Changing an antibody Fv at its interface with a CRP-like cAMP-binding protein

The surface this antibody covers runs from a helix near the target's N terminus across several strands and their connecting loops. It combines small and nonpolar side chains with scattered charges, most of them positive. The target is a CRP-like cAMP-binding protein from Kaistiaceae, possibly a single domain of it. All structures here are models, and every effect on binding comes from a computed interface score rather than an experiment.

Target: MDIFRALRALPLFEAFDEAELTTLAGLAKVRNFPSGAVLMSQGDFGTSMFVVTAGKARVTLHAPGGPKEIALLGPGEMAGEISLLTGATRTATVTAVGRLEAIEIDKATFGTIVAMRKPILERIAAVIEQRRAELGRVRQDAQAWRTGGFGYQELVAKMTQHYGR

Starting Fv: VH: QVQLVESGAEVKKPGSSVKVSCKASGGTFNSYIISWVRQAPGRGLEWMGRFVAFLDTANYAQNFPGRVTITADKSTSTVYMELRSLTSDDTAVYYCARQTNTFNLGVWGQGTMVTVSS VL: AIRMTQSPSTLSASVGDRVTITCRASQTIEKGLAWYQQKPGKAPKLLIYDADSLESGVPSRFSGSGSGTEFTLTISSLQPDDFATYYCQQDYDYREYTFGQGTRLEIK

Here is the predicted structure of the unmutated complex.
Amino acid sequence: MDIFRALRALPLFEAFDEAELTTLAGLAKVRNFPSGAVLMSQGDFGTSMFVVTAGKARVTLHAPGGPKEIALLGPGEMAGEISLLTGATRTATVTAVGRLEAIEIDKATFGTIVAMRKPILERIAAVIEQRRAELGRVRQDAQAWRTGGFGYQELVAKMTQHYGR
Amino acid sequence: QVQLVESGAEVKKPGSSVKVSCKASGGTFNSYIISWVRQAPGRGLEWMGRFVAFLDTANYAQNFPGRVTITADKSTSTVYMELRSLTSDDTAVYYCARQTNTFNLGVWGQGTMVTVSS
Amino acid sequence: AIRMTQSPSTLSASVGDRVTITCRASQTIEKGLAWYQQKPGKAPKLLIYDADSLESGVPSRFSGSGSGTEFTLTISSLQPDDFATYYCQQDYDYREYTFGQGTRLEIK
Repeated sequence: MDIFRALRALPLFEAFDEAELTTLAGLAKVRNFPSGAVLMSQGDFGTSMFVVTAGKARVTLHAPGGPKEIALLGPGEMAGEISLLTGATRTATVTAVGRLEAIEIDKATFGTIVAMRKPILERIAAVIEQRRAELGRVRQDAQAWRTGGFGYQELVAKMTQHYGR
Repeated sequence: QVQLVESGAEVKKPGSSVKVSCKASGGTFNSYIISWVRQAPGRGLEWMGRFVAFLDTANYAQNFPGRVTITADKSTSTVYMELRSLTSDDTAVYYCARQTNTFNLGVWGQGTMVTVSS
Repeated sequence: AIRMTQSPSTLSASVGDRVTITCRASQTIEKGLAWYQQKPGKAPKLLIYDADSLESGVPSRFSGSGSGTEFTLTISSLQPDDFATYYCQQDYDYREYTFGQGTRLEIK
């Protein structure tokens, strides 16, 4: 798998120039998960984000009567980016359904990129806001967990506090 | 709205190969995950493999060892399936289908009849 | 590969009947199962995904149930447009999607 090519093809990573994306791809890791593996748990602090490359993952929320499925993630979709970027806790639990392959990008990797170029945070927030506008006709609970409920200015402020102190 | 248009019917001789095209429209190329599914006359559906555009990779069913190649041309938004070393058992309708947000094959091409006869 | 087995192979029924088609997987697929309808000379059409979720535009007389290894497709009141062949398909193992052999629903 060519991680650079895969990330470059995805909307979130349009915020990154070639040097930034090359650095990101060099530090990112391909992970394989068995069925039932938990990628992240609701309420935990984020240490990584994931881009699914093969298979699927189930997104669940804590609910009376047990976990409630709110989304399924497939190839090209991601999880955990908002908590990793902002320092907010995980808004949902993400679990592998069958065998899952994903690219993992950790907090230290993002910190390296932010240290290279301050304006990248504003570009990332703009891409996230554009994606929110495009998801306006999709399920509201699925939209809220993807964006963490943050608007553009709040995203920039939280990411700056988290990384750019 | 995504639409898939396949190439026209083909008649082939045993031992030759066929390359079927699937032109996708109404979406972003890097979002496409295109499967190929065939159906012999009067028979069931058989998954052959898929192309994952953002990875520029394909994977294949075990029943076609070394005989299938799935490729794409980003500039024309077209996915190709090539089946080599044809036998009469390969006579079928060949469908391309897009994997949707629900992971299932939600959008289908019209099908391409490939007839293998001497 | 995960084998999918449908029963019955052929089903004869009348308009207004409630019909049930079953699908068994050779191992657990959790809810990673879809149902398709196919009419002669046409591409398959997705009806049900994730075992029990109805695809947009599909009539509510169609429903799915099950998890693990056993699944059902139910048509609550059969209509003339429902005579077709039905396939189940697992998407649990991305390495190789597999279909059931099909169930032909015929008018009686």

Numbering is sequential along each chain, not by an antibody scheme. Binder residues are marked VH or VL. Initially, VH CDR2 lies against the target's N-terminal helix and neighbouring Thr53, VH Phe103 covers the target's Lys56 and Leu72 to Gly74, and VL CDR3 reaches its Lys56 and Val97 to Arg99. Each mutant is made from, and compared with, the best design so far, called the incumbent.

With VH F54M+L55Q+D56E, predicted affinity falls sharply. In the incumbent, VH Phe54 sits among the target's Ala6, Leu10, Thr53, Pro75 and Gly76, VH Leu55 touches target Met1 and Thr53, and VH Asp56 forms a salt bridge with target Arg5. The mutant cannot be placed reliably, so its contacts are unknown. Trading a ring and a leucine for flexible chains may loosen the fit, although no single substitution can be blamed.

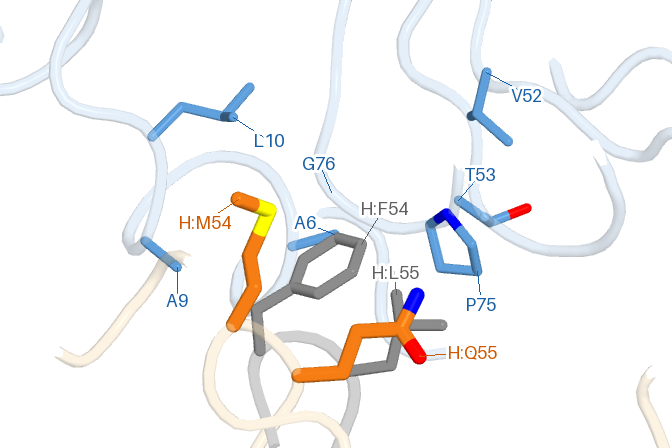
VH F54M and L55Q near target Ala6, Leu10, Thr53 and Pro75, with old side chains gray, new ones orange and target residues blue. Each close-up shows one of several predicted models, with close polar atoms joined by dashes; the text follows the consensus of the predictions, so the two can differ.

VH F54Y alone is far inferior by the score, and the model settles on no dependable binding position. Tyrosine adds only a hydroxyl. The largely nonpolar site around target Leu10 and Pro75 probably lacks either room or a hydrogen-bonding partner for it.

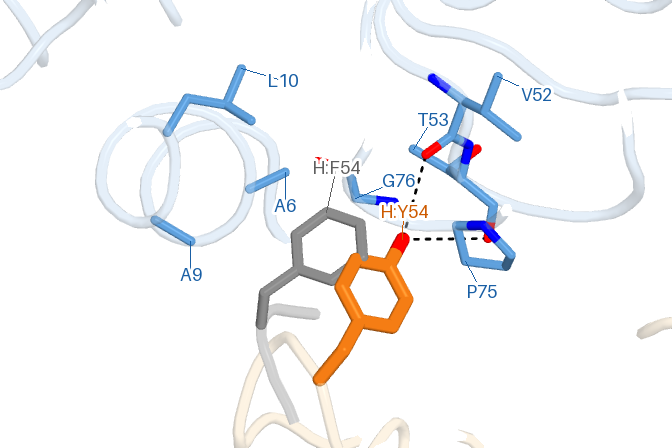
VH F54Y beside target Ala6, Leu10, Pro75 and Gly76.

VH F103Y with VL Y92F+Y94R is predicted to diminish binding greatly, leaving no trustworthy model of the complex. Among the incumbent's contacts, VL Tyr94 packs against target Ala54, Gly55 and Arg99, so an arginine there could meet a like charge. The hydroxyls added at VH 103 and removed at VL 92 cannot be judged separately.

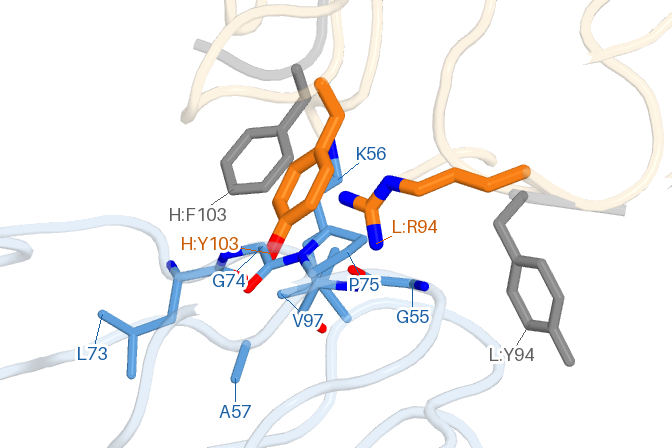
VH F103Y and VL Y94R overlaid on the incumbent's pose, near target Gly55, Lys56 and Gly74.

For VH L55F+F103L with VL Y92L, predicted affinity is much lower, and the placement is uncertain. All the new side chains are hydrophobic, but the rings against target Leu72 and Val97 are gone and a bulkier group faces target Met1. Shape may matter as much as hydrophobicity.

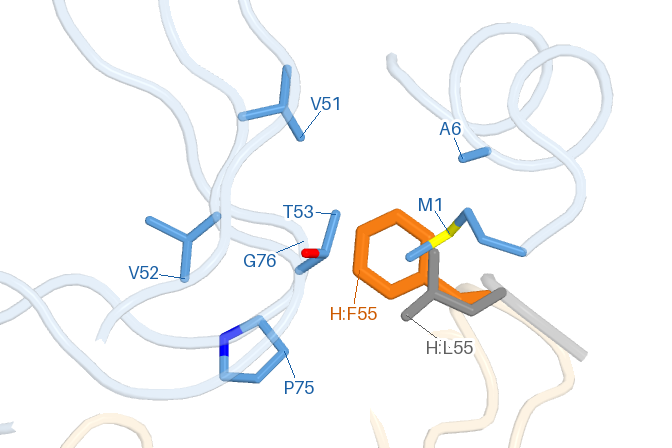
VH L55F near target Met1, Ala6 and Thr53.

Predicted binding is heavily reduced by VL D91Y. The original aspartate forms a salt bridge with target Lys56, which a bulky, neutral tyrosine cannot do. No reliable structure emerges, but losing that charge partner is a plausible cause.

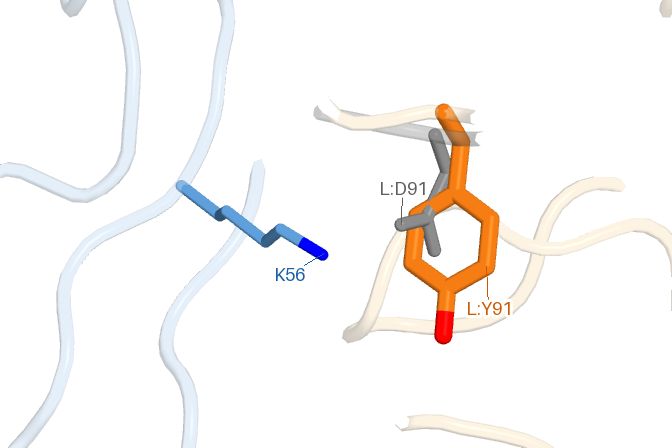
VL D91Y overlaid on the incumbent's pose, beside target Lys56.

VL G32V+D91A also makes predicted affinity fall steeply, with no convincing pose. VL Gly32 only grazes target Lys56, and valine adds bulk there while alanine removes the acid. Since alanine is small, crowding at VL 91 is unlikely to explain both this mutant and the previous one.

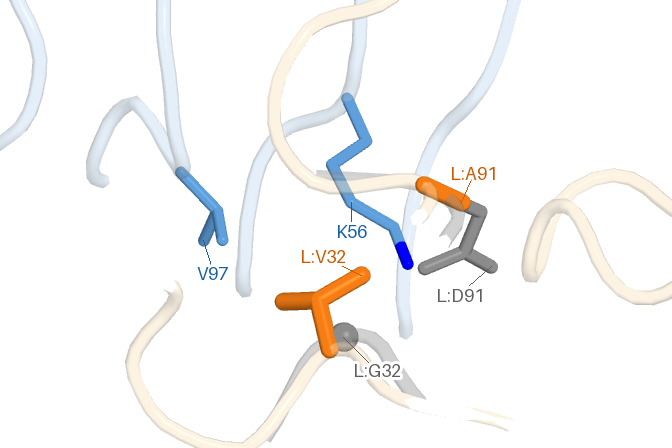
VL G32V and D91A near target Lys56 and Val97.

The mutant VH L55G with VL E30P is far inferior by the score, and its position on the target is unresolved. Glycine gives up the side chain against target Met1 and Thr53. Proline cannot reproduce the salt bridge from VL Glu30 to target Arg58 or its hydrogen bond to target Ser35, and either substitution may also alter its loop.

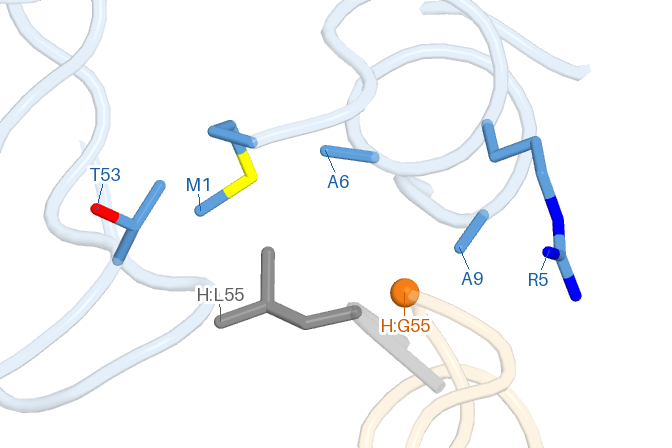
VH L55G near target Met1, Arg5 and Thr53.

With VL Y92F alone, predicted affinity rises. The ring still rests on target Val97 and Gly98, while the hydrogen bond to target Ser35 disappears. That bond is evidently dispensable in the model, perhaps because it does not repay the cost of stripping water from the hydroxyl. This mutant becomes the incumbent.

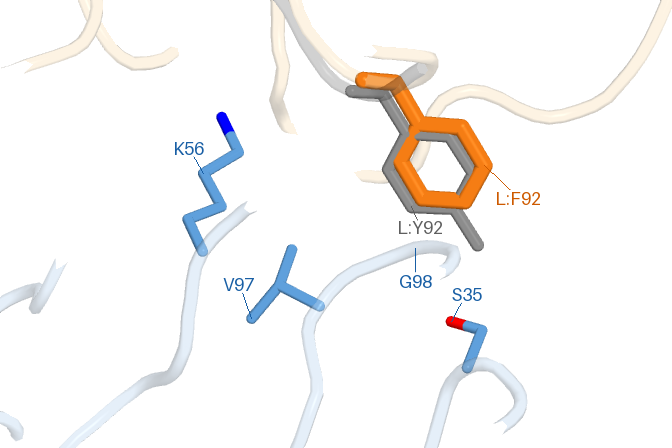
VL Y92F among target Ser35, Val97 and Gly98.

VH F103I with VL D91S gives much lower predicted affinity and no credible arrangement of the complex. Isoleucine lacks the flat face that VH Phe103 lays along target Leu72 to Gly74. Serine can form hydrogen bonds but cannot balance the charge of target Lys56.

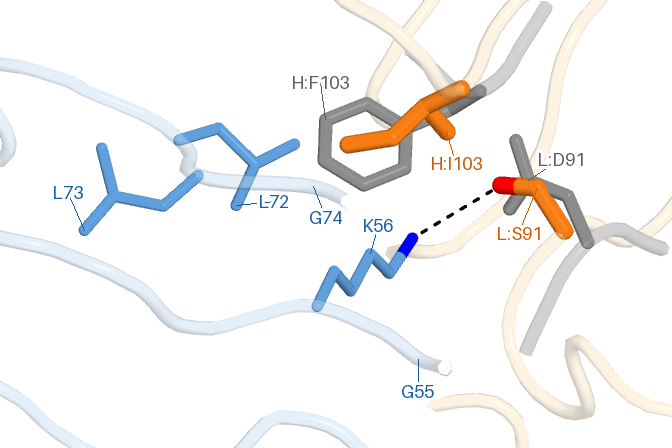
VH F103I and VL D91S near target Lys56, Leu72 and Gly74.

Combining VH L55G with VL D91G+Y94R is predicted to diminish binding severely. The new contacts cannot be read with confidence, but the glycines remove the side chains facing target Met1 and Lys56, and the arginine may repel target Arg99. Any of these could contribute.

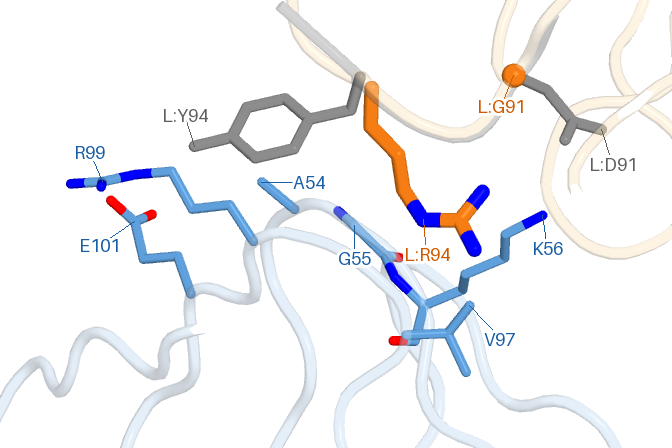
VL Y94R and D91G overlaid on the incumbent's pose, near target Ala54, Lys56 and Arg99.

Under VH N30D+F54N, predicted affinity falls a long way, and the pose is again uncertain. VH Asn30, which touches target Ala9, becomes charged, and a small polar amide replaces the ring against target Leu10. The result is consistent with that site preferring phenylalanine.

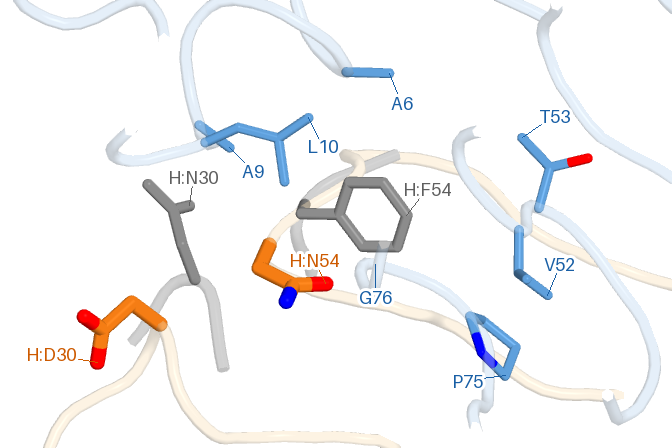
VH F54N and N30D near target Ala6, Ala9 and Leu10.

VH D56P+F103Y leaves predicted binding greatly reduced, without a dependable structure. Proline forfeits the salt bridge to target Arg5 and constrains the backbone, while tyrosine brings a hydroxyl toward the target's Leu72 to Gly74 stretch. Their separate costs are unknown.

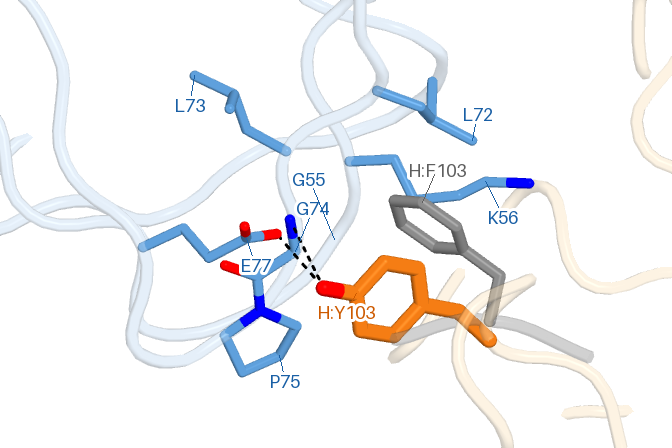
VH F103Y beside target Lys56, Leu72 and Gly74.

VL G32Y+Y94W is superior by the score. Where glycine offered almost nothing, VL Tyr32 packs against target Lys56, Leu72 and Val97 and hydrogen-bonds to target Arg58. VL Trp94 keeps target Ala54 and Gly55 and exchanges Arg99 for Pro75. VL Lys31 gains a salt bridge to target Glu69, and VL Asp91 a backbone hydrogen bond to target Lys56.

Meanwhile VH Asn30 and Ile33 slip away from the target, and VL Glu30 loses its bond to target Ser35. The larger rings plausibly fill unused space, though neither is tested alone. Both pass into the new incumbent.

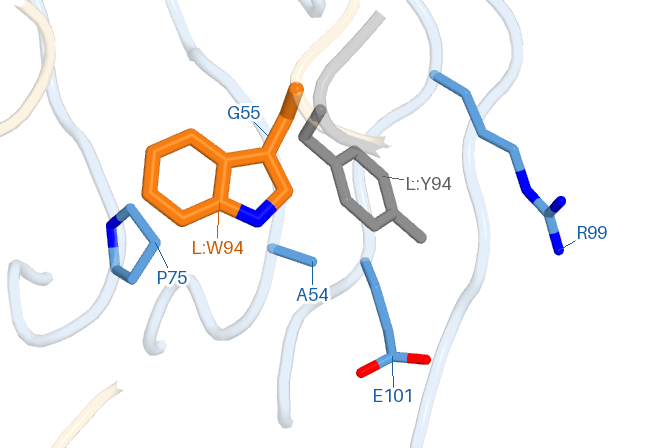
VL Y94W near target Ala54, Gly55, Pro75 and Arg99.

Predicted affinity is far lower for VL Y32P+D91Y, which has no reliable pose. It removes both the new ring over target Lys56 and the acid paired with that lysine, probably stripping it of its VL support.

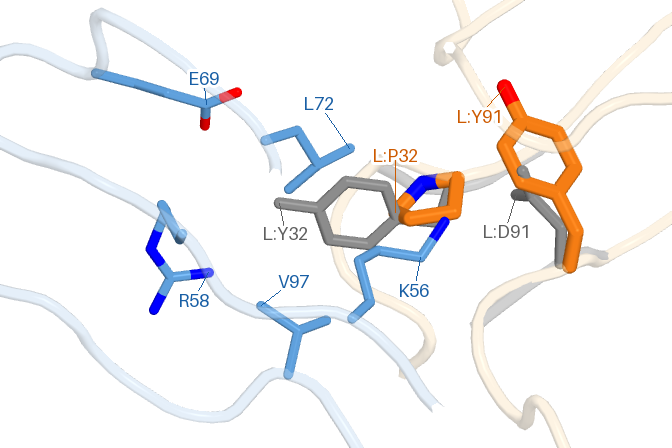
VL Y32P and D91Y overlaid on the incumbent's pose, near target Lys56, Arg58 and Leu72.

With VH I33Y+L55P and VL W94F, predicted binding is reduced. VH Tyr33 turns a marginal contact into packing on target Gly74 and Pro75, with a hydrogen bond to the Pro75 backbone. However, VH Pro55 leaves target Met1 and Thr53 for Ala6, and VL Phe94 trades target Ala54 for Lys56. The hydrogen bond from VL Tyr32 also moves from target Arg58 to Glu69. The lost packing may outweigh the gains, so new contacts alone are a poor guide.

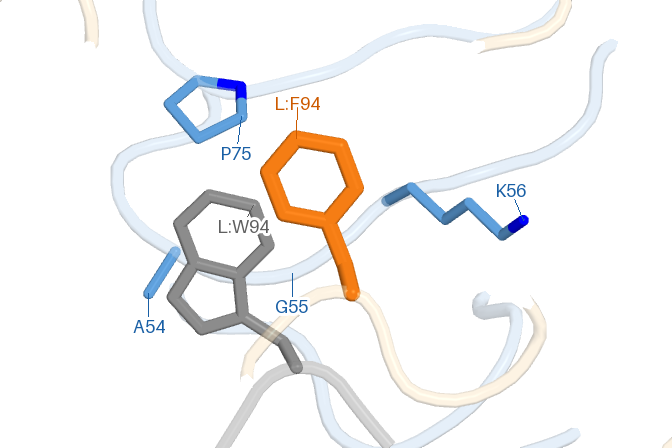
VL W94F among target Ala54, Gly55, Lys56 and Pro75.

VH L55V+T102I with VL R95Y is predicted to boost binding. VH Val55 retains the contacts with target Met1 and Thr53. VH Ile102 packs on target Gly74 and Glu77, where threonine only brushed Gly74. VL Tyr95 lies against target Ala54 and Arg99, removing a close approach of positive charges, and VL Asp93 now forms a salt bridge with that arginine.

VH Phe54 also shifts from target Pro75 toward Ala9 and Val51, and VL Tyr32 loses its bond to target Arg58. Relieved repulsion and added packing are both plausible reasons for the gain. All three substitutions are carried forward.

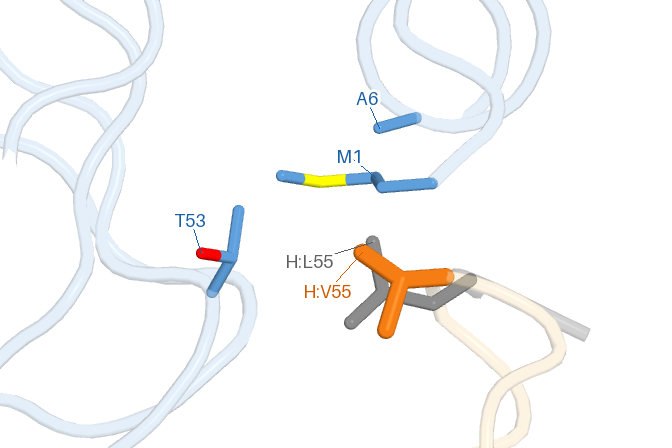
VH L55V near target Met1, Ala6 and Thr53.

After VH I102L with VL K31N, predicted binding is essentially unchanged. Leucine covers target Gly74 and Glu77 as isoleucine does, and VH Ile33 regains target Pro75, but VL Asn31 loses the salt bridge to target Glu69. That bridge may be worth little, or its loss may be offset. The incumbent stays.

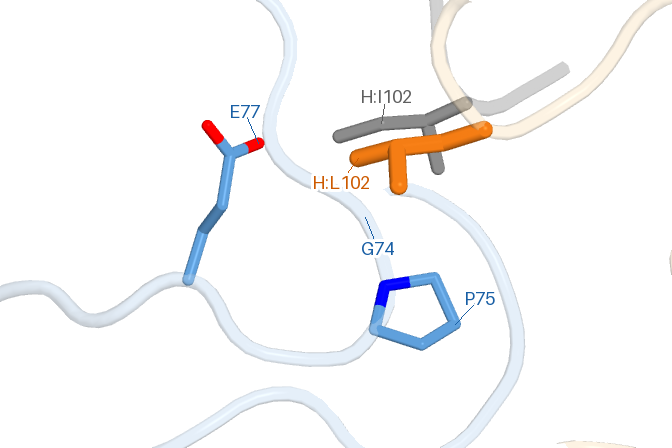
VH I102L beside target Gly74, Pro75 and Glu77.

The best design overall carries VH L55V+T102I and VL G32Y+Y92F+Y94W+R95Y. Its interface is modelled with confidence, and its predicted affinity is much higher than that of the starting Fv.

Final Fv: VH: QVQLVESGAEVKKPGSSVKVSCKASGGTFNSYIISWVRQAPGRGLEWMGRFVAFVDTANYAQNFPGRVTITADKSTSTVYMELRSLTSDDTAVYYCARQTNIFNLGVWGQGTMVTVSS VL: AIRMTQSPSTLSASVGDRVTITCRASQTIEKYLAWYQQKPGKAPKLLIYDADSLESGVPSRFSGSGSGTEFTLTISSLQPDDFATYYCQQDFDWYEYTFGQGTRLEIK

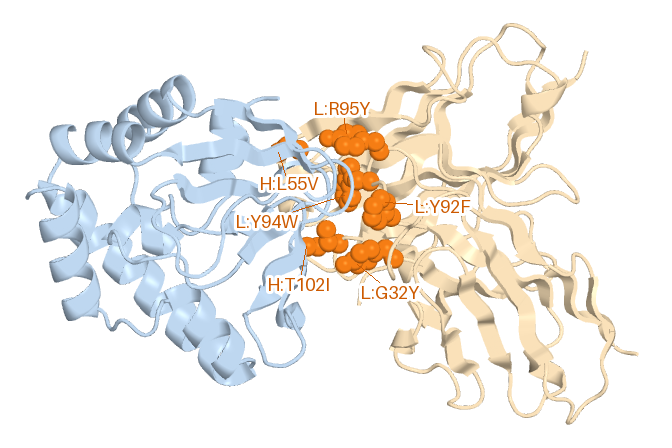
The final complex, with the target pale blue, the binder pale orange and side chains that differ from the start as orange spheres.

Against this target, the predictions favor well-fitted rings with acids opposite the basic residues. The clearest requirements are phenylalanine at VH 54, against target Ala6 and Leu10, and aspartate at VL 91, paired with target Lys56. Phenylalanine is also preferred to tyrosine at VL 92, over target Val97 and Gly98.

Evidence from combined substitutions favors keeping VH Phe103, with tyrosine at VL 32, tryptophan at VL 94, a neutral ring at VL 95, and leucine-like or valine-like side chains at VH 55 and 102. It also supports retaining VH Asp56 and VL Glu30 opposite target Arg5 and Arg58. The predictions argue against a hydroxyl at VH 54 or an uncharged residue at VL 91 and, less firmly, against positive charge near target Arg99 or glycine and proline in place of contacting side chains.